# Fitting a nanobody to the helices of FliS

A helical protein surface poses a mixed chemical problem. Its hydrophobic side chains lie among polar and charged ones, so a binder must cover the greasy patches without stranding polar groups away from water or a partner. Here the target is the flagellar protein FliS from Thermoleophilia, and the binder is a 116-residue nanobody. Every structure is a prediction, and every outcome is inferred from those models rather than measured.

Target sequence: MHADPRPHVVETARPDELVLLLFGGAVRFGREAVMAFEAGDRDRGLARIARVRAILHELDDKLDRKAGTIGRHLGAIYDYLLRRLDPDSVTAEGTREVISDIETLAETWSVLVERRDAELAEA

Starting nanobody: QVQLQESGGGLVQPGGSLRLSCAASGDISGGLFSGWYRQSPGKQRELVATIDLNNHTFHVYSVKGRFTISRENAKNAWYLQMNSLKPEDTGVYYCHAILSIVDDSWGQGTQVTVSS

In silico complex, binder last:
Amino acid sequence: MHADPRPHVVETARPDELVLLLFGGAVRFGREAVMAFEAGDRDRGLARIARVRAILHELDDKLDRKAGTIGRHLGAIYDYLLRRLDPDSVTAEGTREVISDIETLAETWSVLVERRDAELAEA
Amino acid sequence: QVQLQESGGGLVQPGGSLRLSCAASGDISGGLFSGWYRQSPGKQRELVATIDLNNHTFHVYSVKGRFTISRENAKNAWYLQMNSLKPEDTGVYYCHAILSIVDDSWGQGTQVTVSS
């Protein structure tokens, strides 16, 4: 981890750090949705799914689709995840699969950011 | 720059199968994503499936259960097994590799036509 937090710029996380925080929030709300669905409380489960979906939309809105193909690629993945979380059909099992996908994306995102930072530092 | 070449496209009847292959000119084992896009006439290129650096796969909803992406790092190659093909799957299929935020490559495309 090579973050360089400056003391006077602590009010705003880096865009890359915000993405990781959003992934983390989506995982947490997703786990709560699974617990609610398994307890038979579909209304509470759907309320948590709505939080996950809002986070995915926020992630999609933050994409820089002009910075190359990675933004378009991530956008397509987010659309896939949103379709998996359709409130009319979502299940605990489907939500678990989405949580696993998001956890994997967070790991890949961390590597992507580390490689970009290394490339820029060498320039 | 890694160069990518698709193969395995062709004409097939509905319900049939095809297997697309993408061969890379260099090492892709550290790549972030290896995937497949498709483009239907008059439409934008869209993601079909991708596999990340940890071998986790993502398939768009319209192909989930019918298409399977896989990768062979030792051969610098990845594949798309396409089963239960529908006319809607017709298009040019491109392999795509993202090695870093600034380094990605596209293949030239291979035609898949699903018609009776």
């Amino acid at each position: 981890m090579h973050a360089d937090p400056r003391p006077h710029v602590v009010e705003t996380a880096r865009p890359d750090e915000l993405v990781l925080l959003l992934f983390g929030g989506a995982v947490r709300f997703g786990r709560e949705a699974v617990m609610a669905f398994e307890a038979g409380d579909r209304d509470r489960g759907l309320a948590r799914i709505a939080r996950v979906r809002a986070i995915l939309h926020e992630l999609d809105d933050k994409l820089d689709r002009k910075a190359g193909t990675i933004g378009r690629h991530l956008g397509a993945i987010y659309d896939y995840l949103l379709r998996r979380l359709d409130p009319d059909s979502v299940t605990a099992e489907g939500t678990r699969e989405v949580i696993s996908d998001i956890e994997t994306l967070a790991e890949t995102w961390s590597v992507l950011v580390e490689r970009r930072d290394a490339e820029l530092a060498e320039a | 720059q890694v160069q990518l070449q698709e193969s395995g496209g062709g004409l097939v009847q509905p319900g049939g199968s095809l297997r697309l292959s993408c061969a890379a000119s260099g090492d892709i084992s550290g790549g972030l994503f290896s995937g497949w896009y498709r483009q239907s006439p008059g439409k934008q290129r869209e993601l079909v499936a991708t596999i990340d650096l940890n071998n986790h796969t993502f398939h768009v909803y319209s192909v989930k259960g019918r298409f399977t992406i896989s990768r062979e790092n030792a051969k610098n190659a990845w594949y798309l097994q396409m089963n239960s093909l529908k006319p809607e799957d017709t298009g040019v299929y491109y392999c795509h590799a993202i090695l870093s935020i600034v380094d990605d490559s596209w293949g030239q495309g291979t035609q898949v036509t699903v018609s009776s």

Numbering runs sequentially along each chain and follows no antibody scheme. All three binding loops (CDR1, CDR2 and CDR3) meet the target, as does part of the framework. Each candidate is built from and compared with the working design, initially the starting nanobody.

## Candidate 1

L53F + I101V ranks worse and is dropped. In the working design, CDR2's L53 rests against target T108 and V111, while CDR3's I101 meets target L112 and R116. One swap adds aromatic bulk and the other removes a carbon. Either could spoil the fit, but the candidate cannot be placed reliably, so its contacts are unknown.

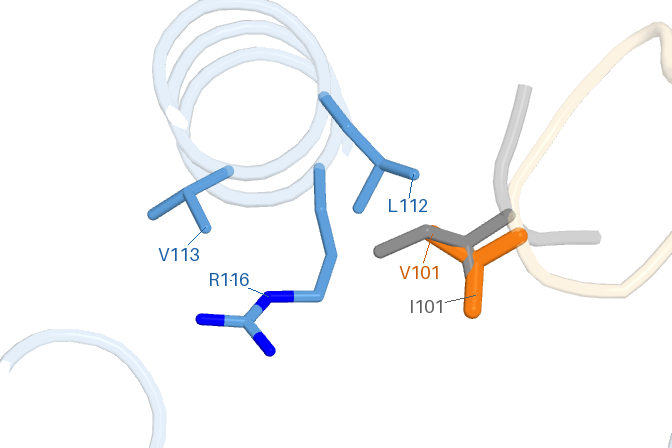
I101V beside target L112, V113 and R116, with the old side chain gray, the new one orange and target residues blue. Here and below, any dashes link polar atoms that lie close in one sampled model; the discussion ignores those that don't recur across predictions.

## Candidate 2

G30A + H56N underperforms in silico and is set aside. CDR1's G30 normally hydrogen-bonds through its backbone to target R115, and CDR2's H56 touches and hydrogen-bonds to target T104. Alanine restricts the backbone, and asparagine offers less surface than histidine. With no dependable model of the complex, neither explanation can be checked.

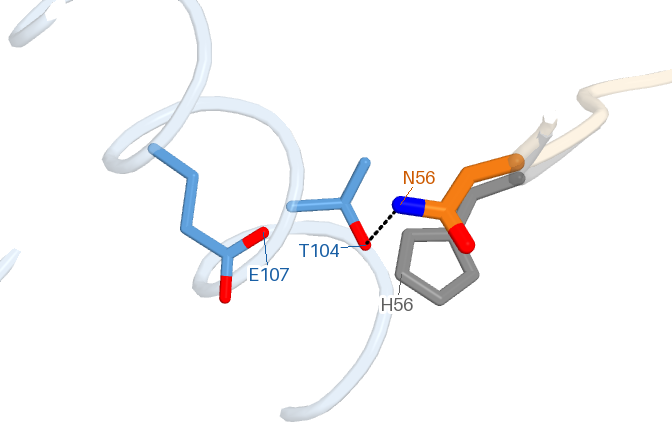
H56N near target T104 and E107.

## Candidate 3

L32F + S100K ranks about the same, so the working design stays. In CDR1, phenylalanine keeps leucine's contact with target L112 and adds V111 and R115. In CDR3, lysine only grazes target E119, as serine does. Binder I101 gains contact with E119, but binder H96 loses its hydrogen bond to target T69. Broader contact need not mean a better design.

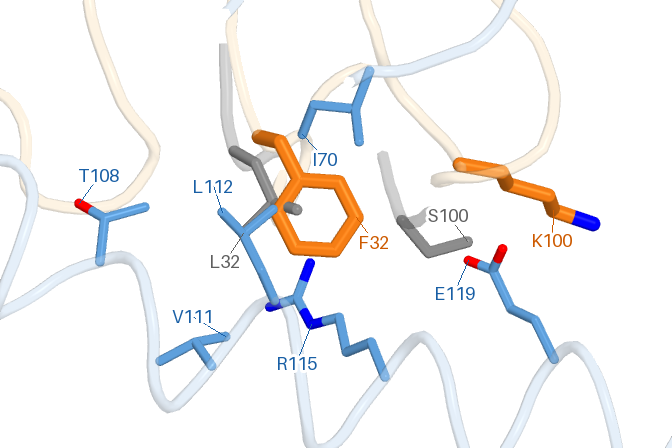
L32F + S100K with target V111, L112, R115 and E119.

## Candidate 4

With F33L + H56K, the modelled interface deteriorates, and neither swap is kept. CDR1's F33 ordinarily sits among target I70, H73, I77 and T108. Leucine may fill that space less well, while flexible lysine may not reproduce H56's hydrogen bond to target T104. The new binding geometry is too uncertain to tell.

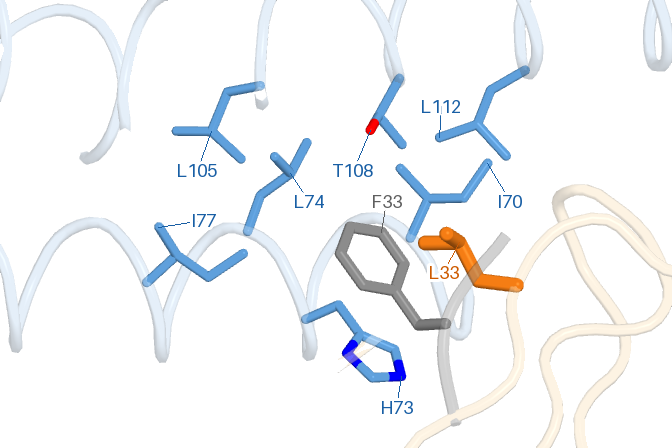
F33L among target I70, H73, I77 and T108.

## Candidate 5

D52E + H56Y ranks worse and is discarded. The original CDR2 residues hydrogen-bond to target T108 and T104, respectively. Both replacements can form such bonds but are longer, which might crowd the helix. No trustworthy arrangement emerges to test that idea.

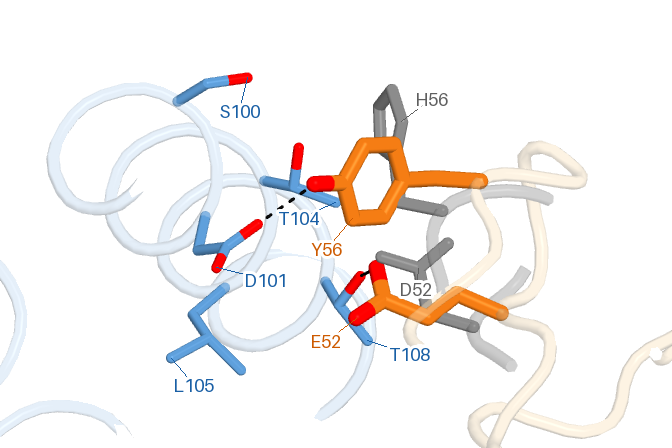
D52E + H56Y facing target D101, T104 and T108.

## Candidate 6

L53F + D104N underperforms in silico, leaving the working design unchanged. Phenylalanine again replaces the leucine beside target T108 and V111, while asparagine neutralizes a CDR3 aspartate that hydrogen-bonds to target T69. The new contacts are unresolved, and L53F, again paired with another swap, cannot take the blame alone.

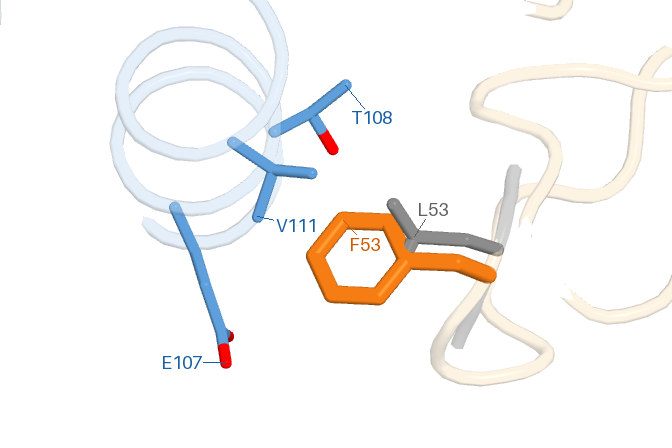
L53F next to target E107, T108 and V111.

## Candidate 7

The modelled interface deteriorates with D52K + D104T, which is dropped. The two binder aspartates normally hydrogen-bond to target T108 and T69, respectively. Lysine reverses one charge and adds length, while threonine removes the other and adds a branch. Either bond might suffer, though the prediction settles on no reliable placement.

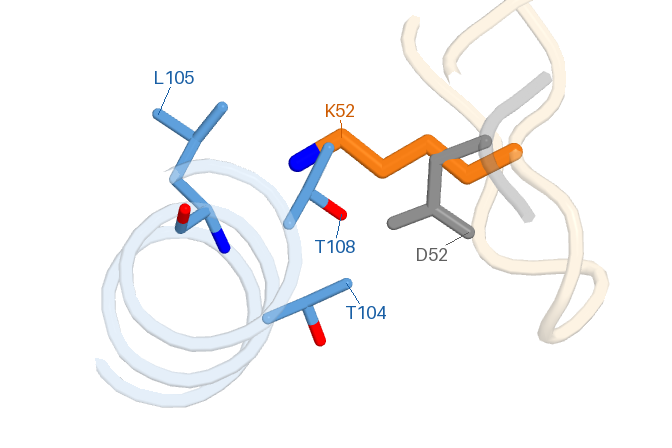
D52K laid onto the earlier design's pose, near target T104, L105 and T108.

## Candidate 8

S100D + I101V ranks worse and is not retained. Binder S100 lies at the fringe of target E119, where aspartate could bring charge repulsion. Valine shortens the neighboring CDR3 side chain that meets target L112 and R116. Both explanations are tentative without a credible bound structure.

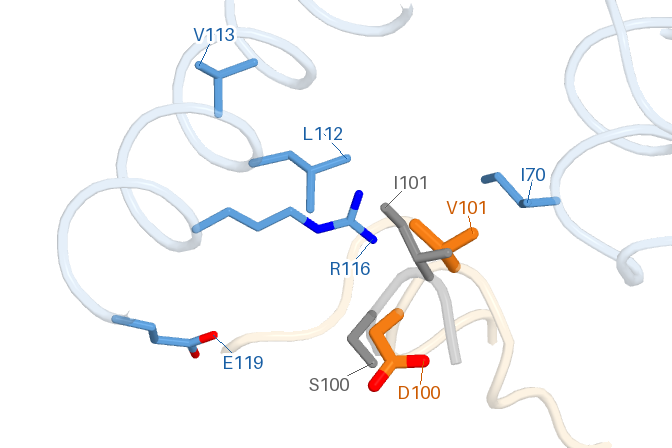
S100D + I101V with target L112, R116 and E119.

## Candidate 9

F33P + T50A underperforms in silico and is rejected. Proline removes the ring lying against target I70, H73, I77 and T108, and constrains CDR1. Alanine removes the hydroxyl of CDR2's T50, a hydrogen-bond partner of target H73. Both could erode the same patch, but where this candidate sits is unclear.

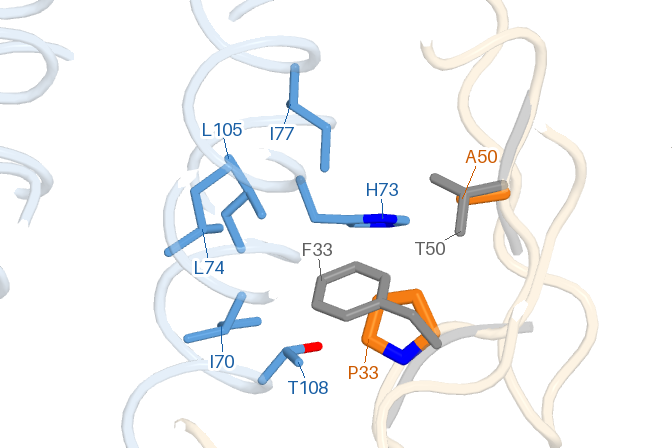
F33P + T50A laid onto the earlier design's pose, around target I70, H73 and I77.

## Candidate 10

S100M + D104N ranks worse, so the starting nanobody remains the working design. Methionine puts a greasy chain at a position near target E119, and asparagine changes a hydrogen-bond partner of target T69. The complex is too poorly defined to separate their effects.

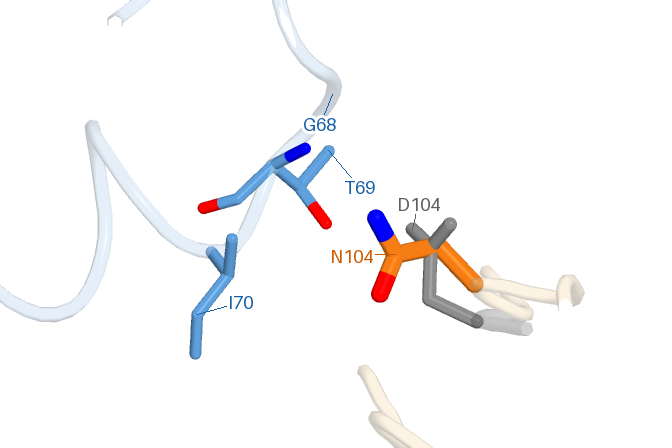
D104N laid onto the earlier design's pose, beside target G68, T69 and I70.

## Candidate 11

With D52A + F58I, the modelled interface improves greatly, and this becomes the working design. Alanine gives up aspartate's hydrogen bond to target T108 and only skims T104 and T108. Also in CDR2, isoleucine keeps phenylalanine's contacts with target I77 and D101 and adds Y80.

Elsewhere, binder F33 gains target L105, binder H56 gains target S100, and framework V60 reaches target Y80, although binder H96 loses its bond to target T69. Removing a charge that is costly to bury and replacing a bulky ring may let the surfaces settle together. Neither swap can be credited separately.

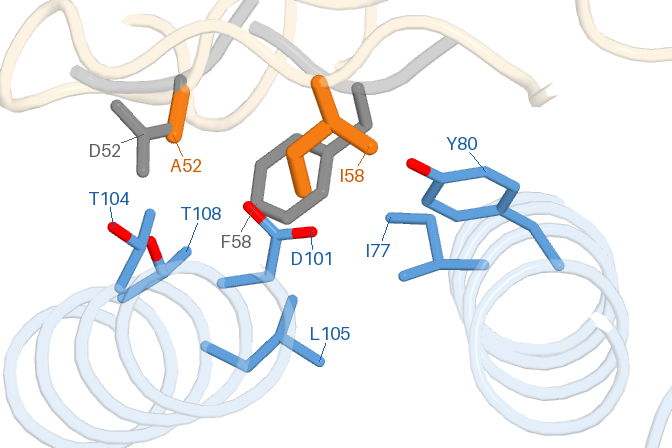
D52A + F58I with target I77, Y80, D101, T104 and T108.

## Candidate 12

L32A outperforms the working design in silico and is carried forward. Leucine at this CDR1 position touches target T108 and L112, whereas alanine keeps only L112. Meanwhile, binder I101 gains contact with target V113 and R116. Trimming one loop may give another room to approach the helix.

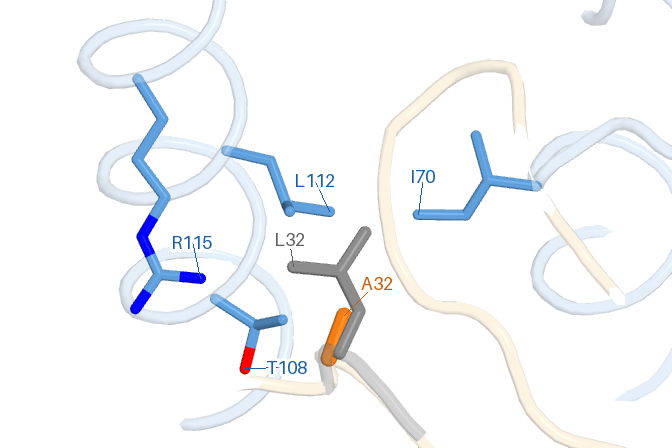
L32A near target T108, L112 and R115.

## Candidate 13

F33A + D103I ranks far worse and is dropped. Binder F33 nestles against target H73, I77, L105 and T108, but alanine holds no lasting contact. In CDR3, D103 has no steady partner, and isoleucine merely brushes target G68.

Binder T50 also loses its bond to target H73, and binder I58 loses target I77. New contacts from binder H96 to target H73 and binder I101 to target W109 do not compensate. The missing ring is the likelier cause, though it is not tested alone.

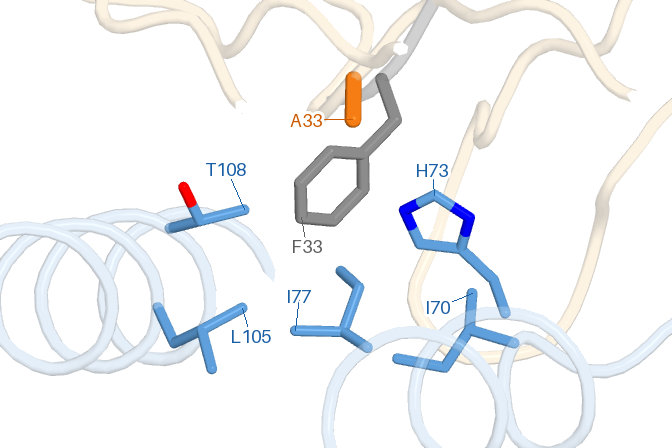
F33A among target H73, I77, L105 and T108.

## Candidate 14

T57A + L99R ranks better, and both swaps join the working design. CDR2's position 57 stays marginal to target D101. In CDR3, leucine's glancing contact with target L112 gives way to a backbone hydrogen bond between R99 and target R115. Framework L47 gains target H73, while binder F33 and I101 lose target I77 and V113, respectively.

Two arginines offer no charge attraction, so a more suitable loop position is a plausible explanation, although T57A may also contribute.

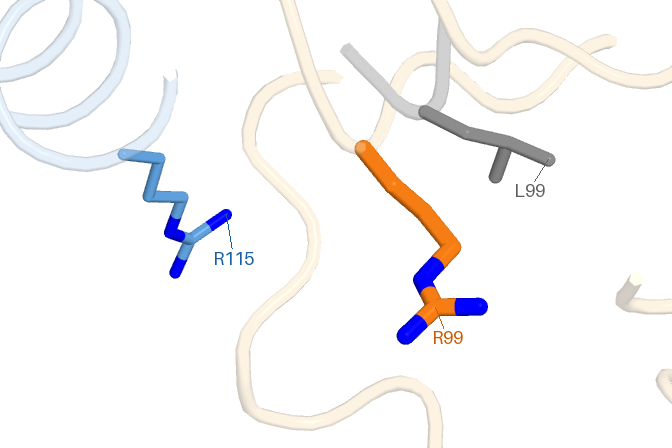
L99R beside target R115.

## Candidate 15

The modelled interface deteriorates sharply with F33Y + I98R, and the pair is discarded. Tyrosine keeps target H73 and T108 but loses phenylalanine's hydrophobic partners I70, L74 and L105. In CDR3, arginine keeps isoleucine's contact with target I70, exchanges H73 for L112 and hydrogen-bonds to T69.

Target H73 also loses its packing with binder Y37 and L47 and its bond to binder T50. Binder Y61 gains target R84 and binder S100 bonds to target E119, without rescuing the result. Both swaps add polarity and bulk around a largely hydrophobic patch, which probably unseats it.

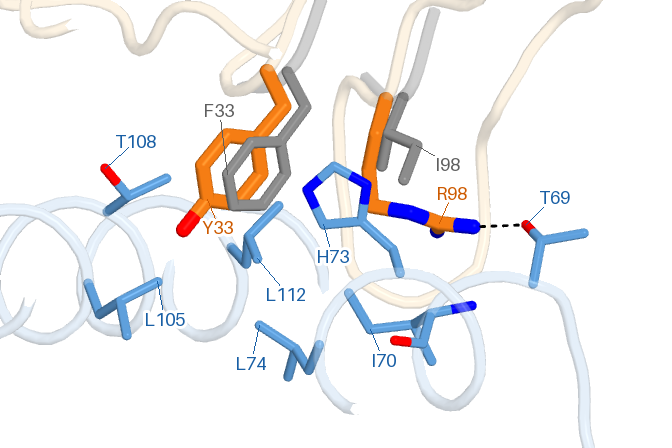
F33Y + I98R with target T69, I70, H73, L74 and L105.

## Candidate 16

I58V underperforms by a wide margin in silico and is not kept. Isoleucine spans target I77, Y80 and D101, while valine reaches only D101. This lone swap isolates the position: one carbon fewer in CDR2 apparently leaves the side chain too short for its hydrophobic partners.

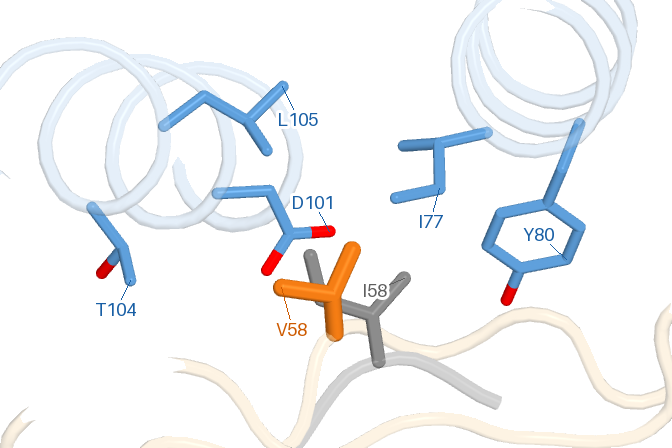
I58V facing target I77, Y80 and D101.

## Candidate 17

G30N + I58T ranks far worse and is set aside. Asparagine preserves CDR1's backbone bond to target R115. Threonine keeps target Y80 and now hydrogen-bonds to D101 but loses I77, while binder F33 loses target L74. As with valine, lost hydrophobic reach could explain the result, though G30N may share responsibility.

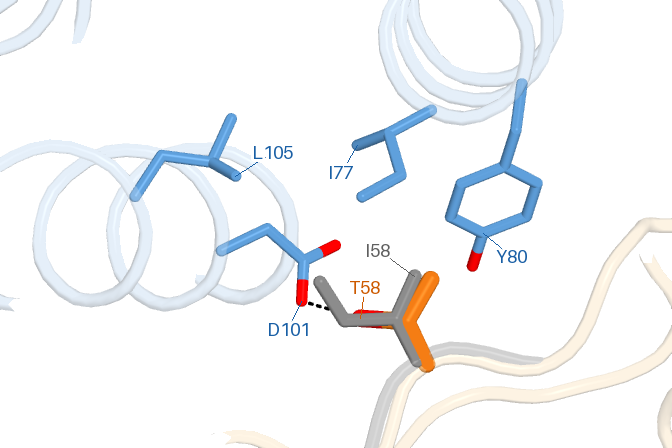
I58T facing target I77, Y80 and D101.

## Candidate 18

I101H leaves the ranking essentially level, and isoleucine stays. Histidine maintains this CDR3 position's contacts with target L112 and R116 and adds W109. The site seems to tolerate a polar ring without rewarding it.

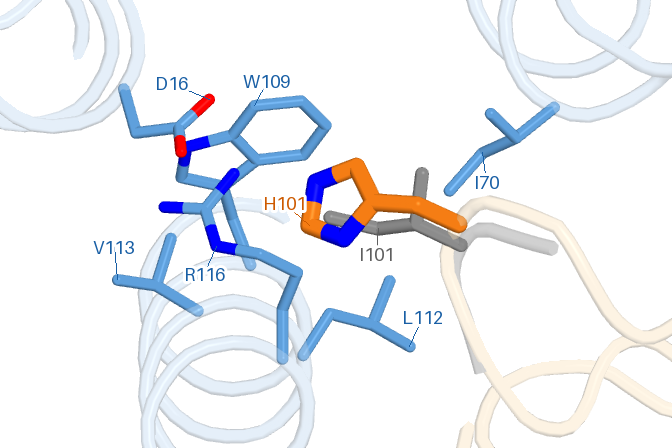
I101H near target W109, L112 and R116.

## Candidate 19

R99P ranks worse, so arginine is retained. The backbone hydrogen bond to target R115 disappears, and proline makes only faint contact with L112 and R115, although binder I101 regains target V113. Proline lacks an amide hydrogen and restricts loop shape, either of which could cost that bond.

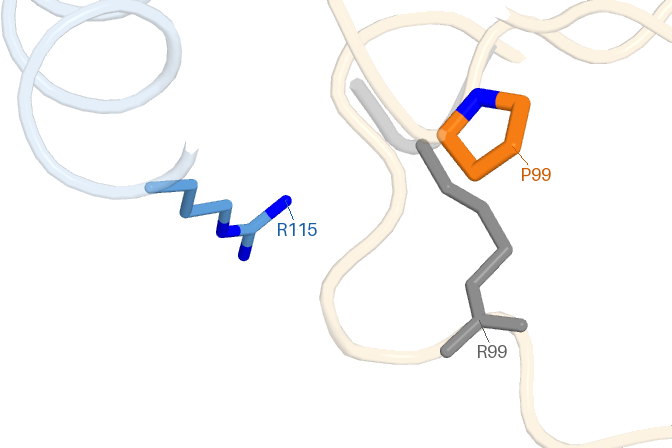
R99P beside target R115.

## The resulting design

The best design overall is candidate 14, carrying L32A + D52A + T57A + F58I + L99R. It ranks far better than the start, and its interface is confidently predicted.

Final sequence: QVQLQESGGGLVQPGGSLRLSCAASGDISGGAFSGWYRQSPGKQRELVATIALNNHAIHVYSVKGRFTISRENAKNAWYLQMNSLKPEDTGVYYCHAIRSIVDDSWGQGTQVTVSS

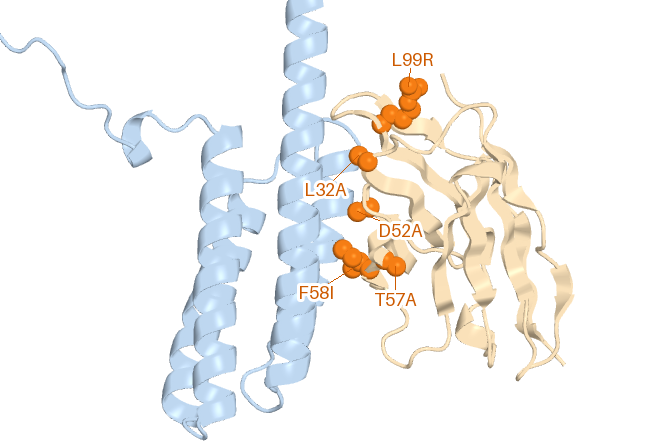
The whole final complex, with the target pale blue, the binder pale orange and side chains that differ from the start as orange spheres.

## What this target wants

The predictions favor hydrophobic anchors at two binder positions: phenylalanine at 33, against target I70, H73, L74, L105 and T108, and isoleucine at 58, reaching target I77 and Y80. Binder Y37, L47, T50 and I98 surround target H73 with hydrogen bonds and packing.

Around this center, the favored model has polar links from binder N54 to target T104, binder H56 to target D101, and binder H96 and D104 to target T69. Binder G30 and R99 form backbone bonds with target R115. Small side chains suit binder position 32 and, alongside F58I, position 52, while position 101 accepts isoleucine or histidine.

The predictions argue against shortening binder I58 or placing proline at 99. With less certainty, because those swaps come in pairs, they also disfavor replacing F33 or putting a charge at 98. Extra hydrogen bonds do not rescue the candidates here that lose the central hydrophobic fit.